# Designing a nanobody against a 4-vinyl reductase 4VR domain-containing protein

The target is a 4-vinyl reductase 4VR domain-containing protein, possibly just one domain of it.

Target sequence: MAKHAPQLPIEVDSETGVWTTDALPMLYVPRHFFVNNHMGIEEVLGADAYAEILYKAGYKSAWHWCEKEAECHGLEGVAVFEHYMKRLSQRGWGLFEIERINLEEGTAEVRLRHSAFVYVYGKVNRKVDYMFTGWFAGAMDQILAARGSSLRTVAEQVYSGAEDGHEDGLFVVKPL

The site is mostly helical. Hydrophobic V44, L45, A49 and I53 lie among charged E43, D48, E52 and K56, with G46 in a loop.

Starting nanobody: EVQLVESGGGLVQAGGSLRLSCVASGIMTDYNGMAWYRQPPGNERDWVATIYMTLQVYADSVKGRFTVSRDNAKNTLYLQMNSLEPEDTATYYCWDVKRKIWGQGTLVTVSS

Folding the sequences together gives this model.
């Protein structure tokens, strides 16, 4: 296989050792390190409780990130959502592809291939990558707010690549 | 072979309260998550609440009305349900997160 340099702009501050991408402090960690931590917490709380916590935290983080990136890069509308999917994919979470998006309706469909969670969990016939769900609604709602819309959304994971019969994950965003 | 037995279900009018209990036949500790689920008639089981050590997490539909607690000395998990609504009608199950075992369930019927 051909090897490529990361297409993500990574900078290191020589005084602090802090890694950044687009002025955001970052960590570079193996998939199994992060997913093993996720598994440990899930085991003690249960997936439904943990999914609730992660949805709320992820929604806020995605909103903040999209707001900052839109300002820094002069982006608006669908371009903000596209930029977010590209950066998530470049950071190694998996390959995020927009199947469709409609800002007037407040809807989107996102396909996730090669999910970091599915890679580590394998075929366990349940959703394992639900952490991303709130990120899509947070991103959509930031974009809607920036356009002056009062429309707000919720996201759901339709299926995971860890489920029997599915190679990929699918997430949907829809109006409240 | 740990078993879980729920009790405290029954018929109650809307606005009323019930307290469910789930007694474990084995040792219950703070280090095992315990949860309540409910299955409305003709529907799938829905998560209601989880307790782990001092952390309590609730589904949005019951937050502010239900309180999960436990008494490890009695090997008992509780669900205090206040301001009950007809939509709360379901069979309620306790779930041991670590051992992955269900109780047999207790039926709660909320009349309007």
């Amino acid at each position: 296989m051909a090897k490529h340099a990361p297409q993500l702009p990574i900078e290191v501050d020589s005084e602090t050792g802090v890694w950044t991408t687009d002025a955001l402090p970052m960590l570079y960690v193996p998939r199994h390190f992060f997913v093993n931590n996720h598994m440990g917490i899930e085991e003690v709380l249960g997936a439904d409780a943990y999914a609730e916590i992660l949805y709320k935290a992820g929604y806020k983080s995605a909103w903040h990130w999209c707001e900052k990136e839109a300002e820094c890069h002069g982006l608006e509308g669908v371009a903000v959502f596209e930029h977010y999917m590209k950066r998530l994919s470049q950071r190694g979470w998996g390959l995020f592809e927009i199947e469709r998006i409609n800002l007037e309706e407040g809807t989107a469909e996102v396909r996730l291939r090669h999910s970091a969670f599915v890679y580590v969990y394998g075929k366990v016939n349940r959703k394992v990558d639900y952490m991303f769900t709130g990120w899509f609604a947070g991103a959509m709602d930031q974009i809607l707010a920036a356009r002056g819309s009062s429309l707000r959304t919720v996201a759901e994971q339709v299926y995971s690549g860890a489920e029997d019969g599915h190679e990929d994950g699918l997430f949907v965003v829809k109006p409240l | 072979e740990v078993q879980l037995v729920e009790s405290g279900g029954g018929l109650v009018q809307a606005g009323g309260s019930l307290r469910l209990s789930c007694v474990a036949s084995g040792i219950m500790t703070d280090y095992n998550g315990m949860a309540w689920y409910r299955q409305p008639p003709g529907n799938e089981r829905d998560w209601v609440a989880t307790i782990y050590m001092t952390l309590q997490v609730y589904a949005d539909s019951v937050k502010g009305r239900f309180t999960v607690s436990r008494d490890n000395a009695k090997n008992t998990l509780y669900l205090q349900m206040n301001s009950l609504e007809p939509e709360d009608t379901a069979t309620y199950y306790c779930w041991d997160v670590k051992r992955k075992i269900w109780g047999q369930g207790t039926l709660v019927t909320v009349s309007s």

Numbering runs sequentially along each chain, not by an antibody scheme. Every replacement is in the binder. All structures and binding effects here are computed, not measured.

## CDR2 and the hydrophobic patch

Problem: V57 in CDR2 rests against target A49 and I53. What does V57→T do?

Solution: Predicted affinity falls, and no reliable pose emerges. Threonine keeps valine's shape but probably puts an unwelcome hydroxyl against nonpolar surface.

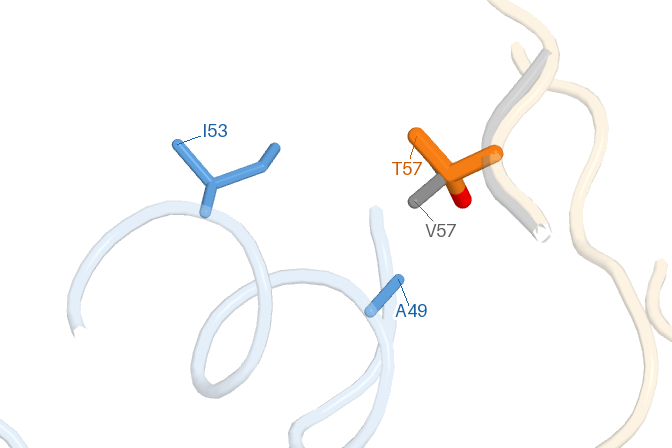
V57→T overlaid on the earlier pose near A49 and I53, with the old side chain gray, the new orange and target residues blue. Throughout, dashed lines are the polar contacts of just the one model drawn; the text counts only contacts that most of the models share.

Problem: Y52, also in CDR2, contacts target V44 and L45. How does Y52→F fare with V57→A?

Solution: The pair is computed to be unfavorable, leaving the pose uncertain. Alanine may be too short to cover A49 and I53, though neither replacement is isolated.

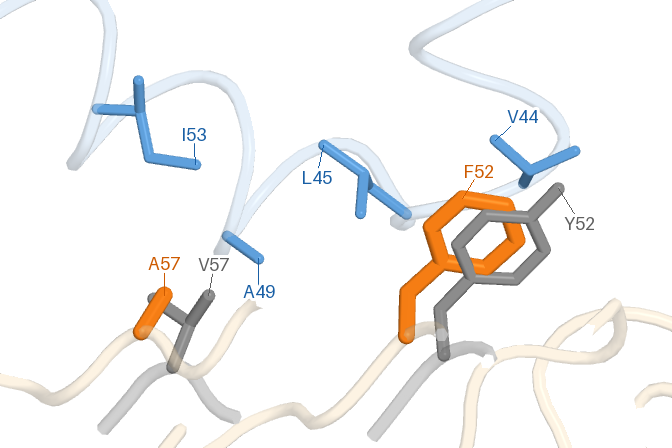
Y52→F and V57→A with target V44, L45, A49 and I53.

Problem: L55 in CDR2 leans on target L45. What follows from L55→V?

Solution: The modelled interface deteriorates, with no dependable placement. The shorter valine may not reach L45.

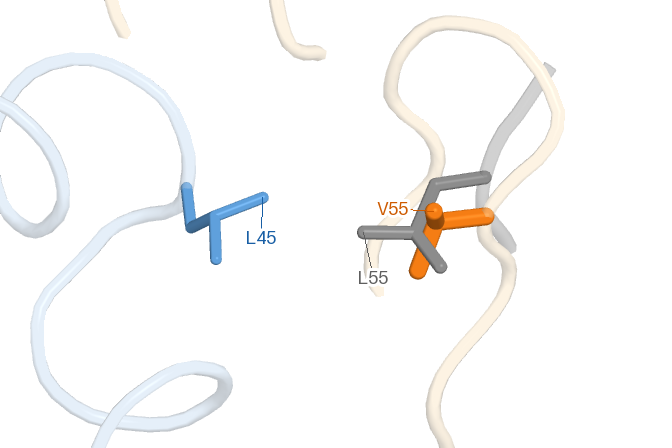
L55→V beside target L45.

Problem: T50 in CDR2 meets target L45 and A49, nearby Y58 grazes E52, and V97 in CDR3 skims E43 through G46. What about T50→S, Y58→H and V97→I?

Solution: They are predicted to impair binding. Without a trustworthy pose, the cause is unclear.

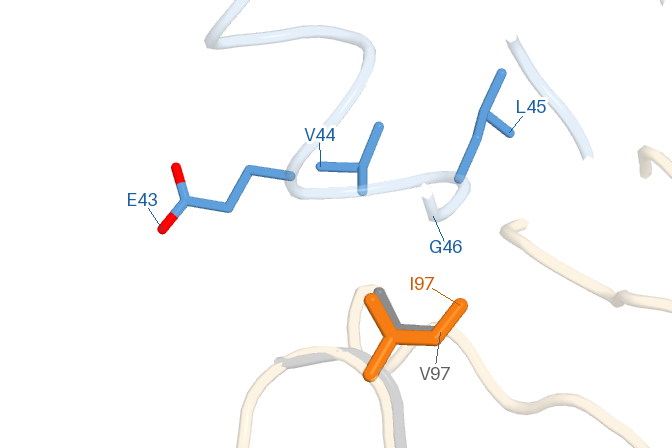
V97→I overlaid on the earlier pose near target E43 through G46.

Problem: Y52, L55 and V57 together cover the target's hydrophobic patch. How do Y52→V, L55→V and V57→M perform?

Solution: The candidate is computed to be unfavorable and finds no settled pose, so the starting sequence remains the working design. L55→V, already costly alone, may contribute.

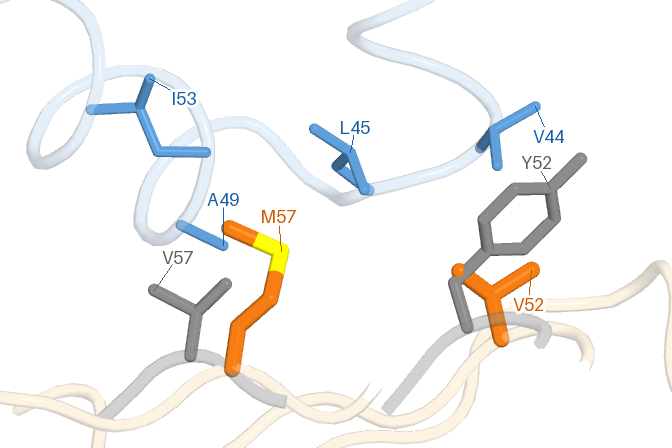
V57→M and Y52→V with target V44, L45, A49 and I53.

## CDR1 and its surroundings

Problem: In CDR1, M28 has no lasting target contact and G33 brushes V44, while Y52 lies on V44 and L45. What comes of M28→I, G33→A and Y52→F?

Solution: Predicted affinity rises sharply, and all three enter the working design. I28 still lacks steady contact, A33 lightly touches V44 and L45, and F52 packs against both. Binder L55 loosens from L45, and binder D60 loses its salt bridge to target K56. An added methyl and a less polar ring plausibly suit this patch, but credit cannot be divided.

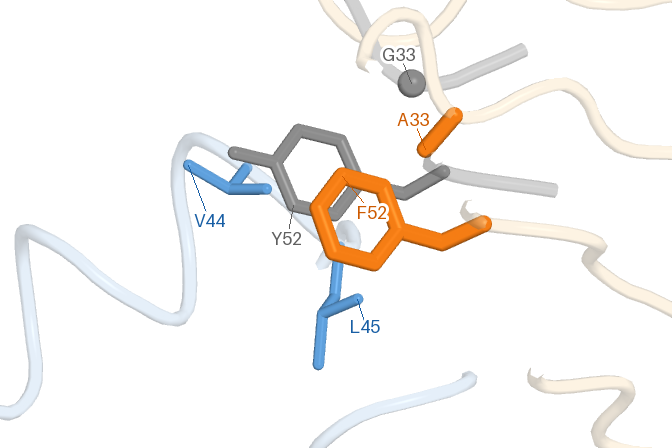
Y52→F and G33→A with target V44 and L45.

Problem: Y31 in CDR1 makes no regular contact with the target. What does Y31→R bring?

Solution: It is predicted to be advantageous and is kept. Arginine makes no regular contact either, so attraction to the acidic site from a distance is only a guess.

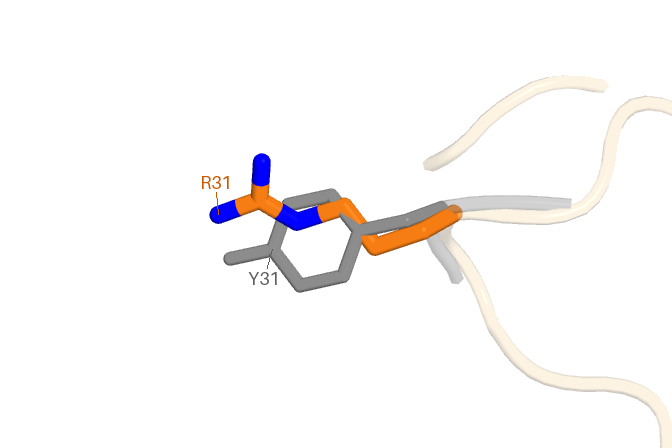
Y31→R, with no target residue close enough to draw.

## Around target L45 and A49

Problem: T50 now sits against target A49, and V97 against L45. What happens with T50→F and V97→H?

Solution: The modelled interface deteriorates severely, and the pose becomes unreliable. Either ring could crowd a close contact.

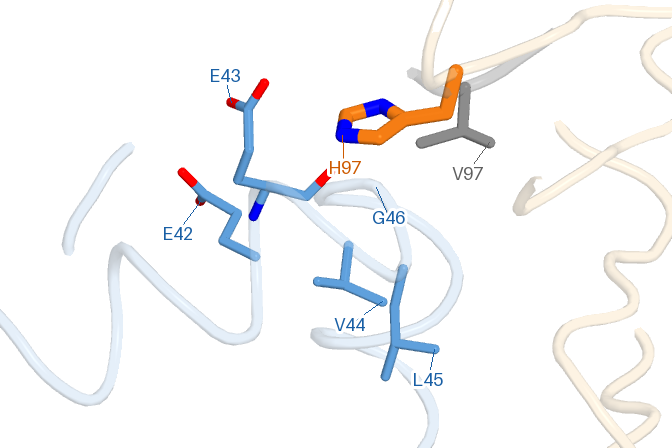
V97→H overlaid on the earlier pose near target E42 through G46.

Problem: F52 covers target V44 and L45, V57 meets A49, E52 and I53, and V97 meets L45. How do F52→I, V57→F and V97→M fare?

Solution: They are predicted to be highly damaging, and no convincing pose forms. All remain hydrophobic, suggesting that shape matters too.

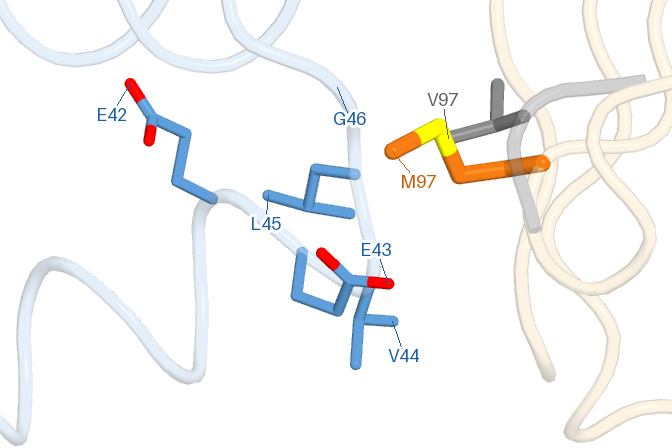
V97→M with target E42 through G46.

Problem: V97 rests on target L45. What does V97→L do alone?

Solution: Predicted affinity falls. Leucine still packs against L45, so the contacts do not explain the drop. Valine's compact shape may fit better.

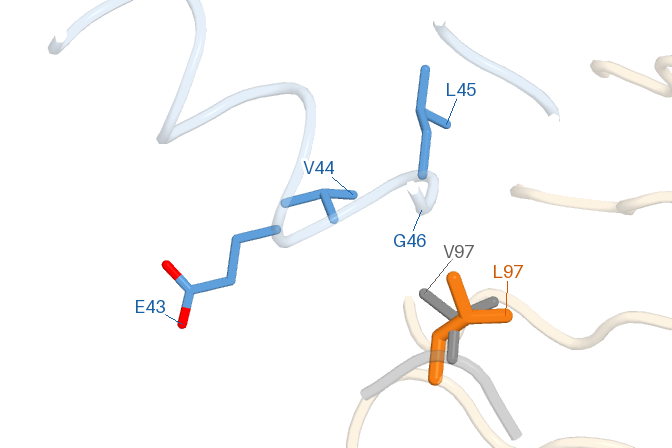
V97→L with target E43 through G46.

Problem: A33 just reaches target V44 and L45. What is the effect of A33→L?

Solution: It is computed to be strongly unfavorable, with no credible pose. There is probably too little room for leucine.

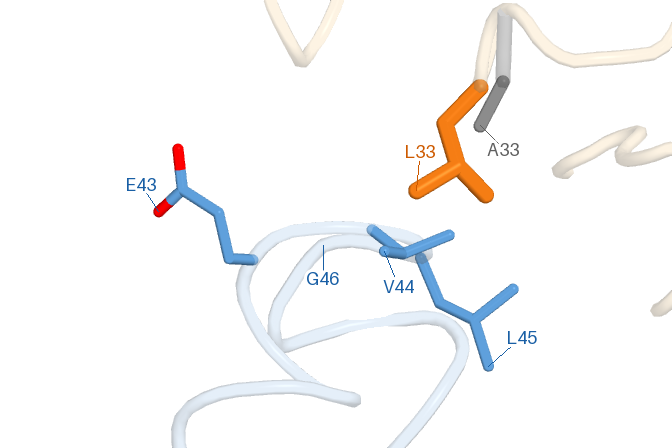
A33→L overlaid on the earlier pose near target E43 through G46.

Problem: L55 now only grazes target L45 and I53, while V97 packs against L45. What about L55→K with V97→T?

Solution: The pair is predicted to impair binding. K55 holds no steady contact, and T97 merely skims E43 through G46. Polar groups likely serve this hydrophobic surface poorly.

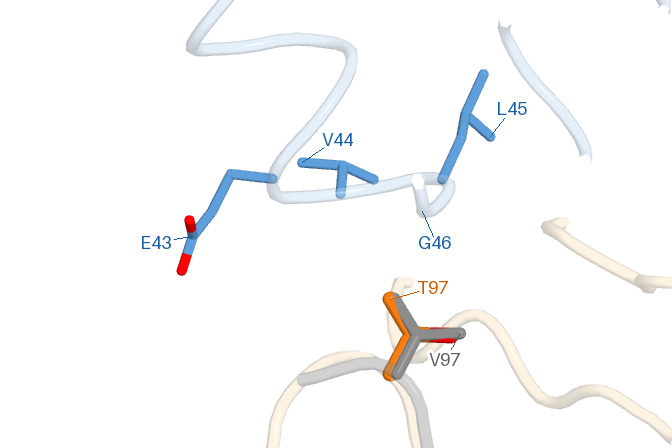
V97→T with target E43 through G46.

Problem: T50 contacts target A49, and L55 brushes L45 and I53. How do T50→V and L55→F perform?

Solution: Predicted affinity falls steeply, and the placement is uncertain. Threonine's hydroxyl may matter, or the ring may not fit.

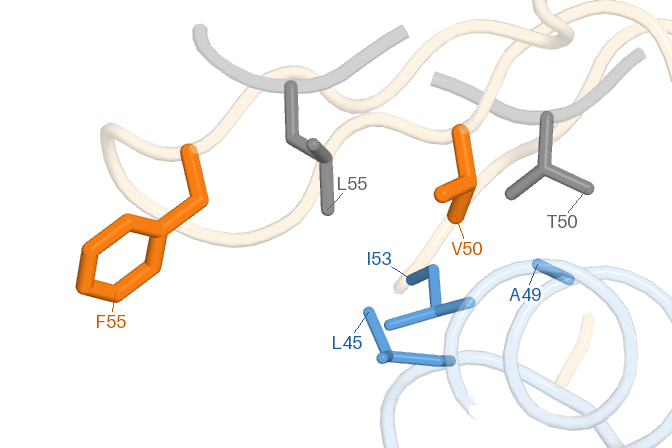
T50→V and L55→F with target L45, A49 and I53.

## The CDR2 loop and its flank

Problem: T54 and Q56 in CDR2 have no persistent target contacts. What follows from T54→D and Q56→T?

Solution: The modelled interface improves, and both join the working design. Neither gains a steady contact, so the benefit may be indirect, perhaps through loop shape.

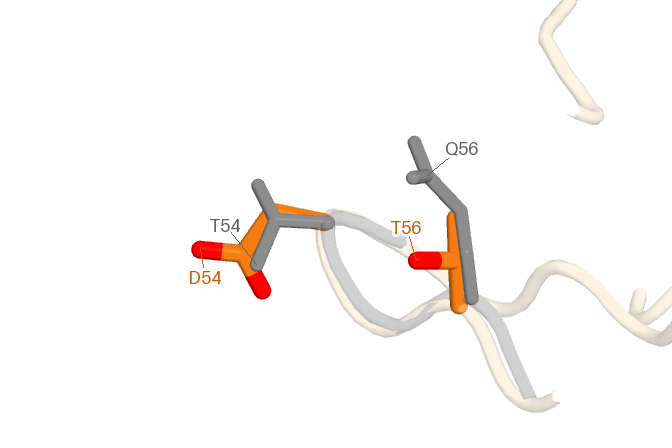
T54→D and Q56→T, with no target residue close enough to draw.

Problem: V57 meets target A49, E52 and I53, Y58 grazes E52, and K100 in CDR3 lacks steady contact. What do V57→L, Y58→M and K100→L do?

Solution: They are predicted to be very damaging. L57 keeps A49 and I53 but loses E52, M58 still grazes E52, and L100 gains nothing. V97 also stops packing against L45, hinting that the binder shifts.

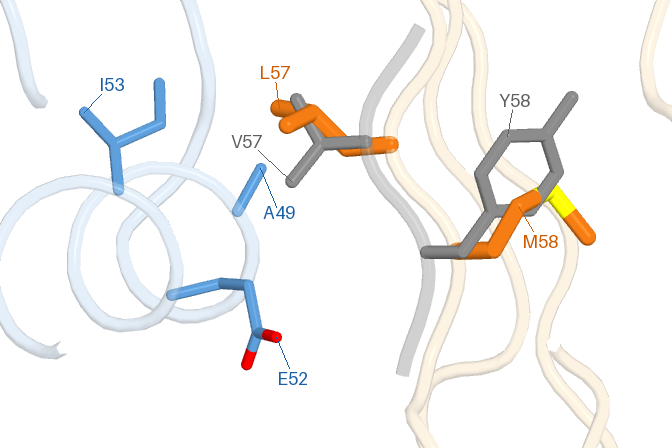
V57→L and Y58→M with target A49, E52 and I53.

Problem: A33 lightly touches target V44 and L45, as Y58 does E52. What comes of A33→V with Y58→F?

Solution: The modelled interface deteriorates greatly. V33 packs against V44 and L45 and F58 still brushes E52, but V97's packing is lost. So is the D60 salt bridge to target K56, which the working design has regained. Bulk at 33 may push the binder away, though Y58→F could contribute.

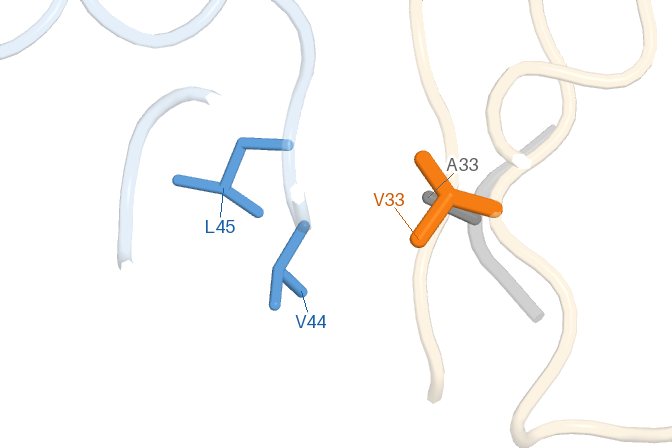
A33→V with target V44 and L45.

Problem: Y58 makes only glancing contact with target E52. What does Y58→P do?

Solution: It is computed to be unfavorable. Proline keeps that light touch, but the D60 salt bridge and V97's packing disappear. It may distort the backbone between V57 and D60.

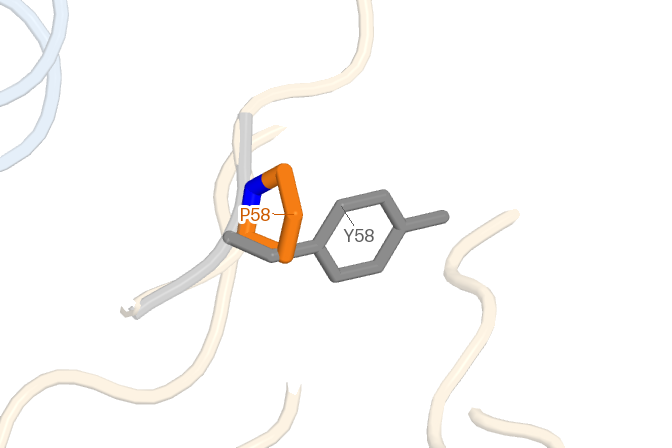
Y58→P, with no target residue close enough to draw.

## What the target wants

The best design carries M28→I, Y31→R, G33→A, Y52→F, T54→D and Q56→T. It is predicted to bind far better than the start, with a confidently modelled interface.

Final nanobody: EVQLVESGGGLVQAGGSLRLSCVASGIITDRNAMAWYRQPPGNERDWVATIFMDLTVYADSVKGRFTVSRDNAKNTLYLQMNSLEPEDTATYYCWDVKRKIWGQGTLVTVSS

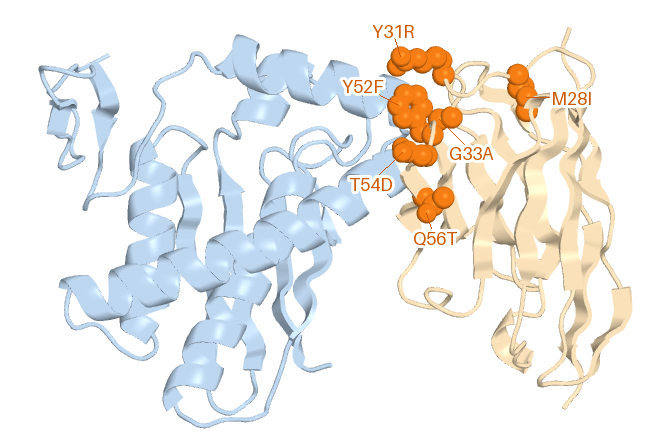
The final complex, with the target pale blue, the binder pale orange and side chains that differ from the start as orange spheres.

The predictions favor closely fitted side chains over the hydrophobic patch: aromatic F52 on target V44 and L45, compact valines at 57 (on A49, E52 and I53) and 97 (on L45), threonine at 50 on A49, and small alanine at 33.

The binder's framework, never varied here, covers the charged side. Y37 hydrogen-bonds to target D48, and W47 lies across D48, A49 and E52. D60 pairs with target K56, although D60 near target E52 and binder K63 near K56 leave like charges close.

The predictions also favor keeping L55 and Y58, and they favor R31 and the D54/T56 pair despite their lack of steady contact. They argue against extra bulk at 33 or 97, a polar group at 57 and proline at 58. Gaining one contact is not enough when the fit elsewhere suffers.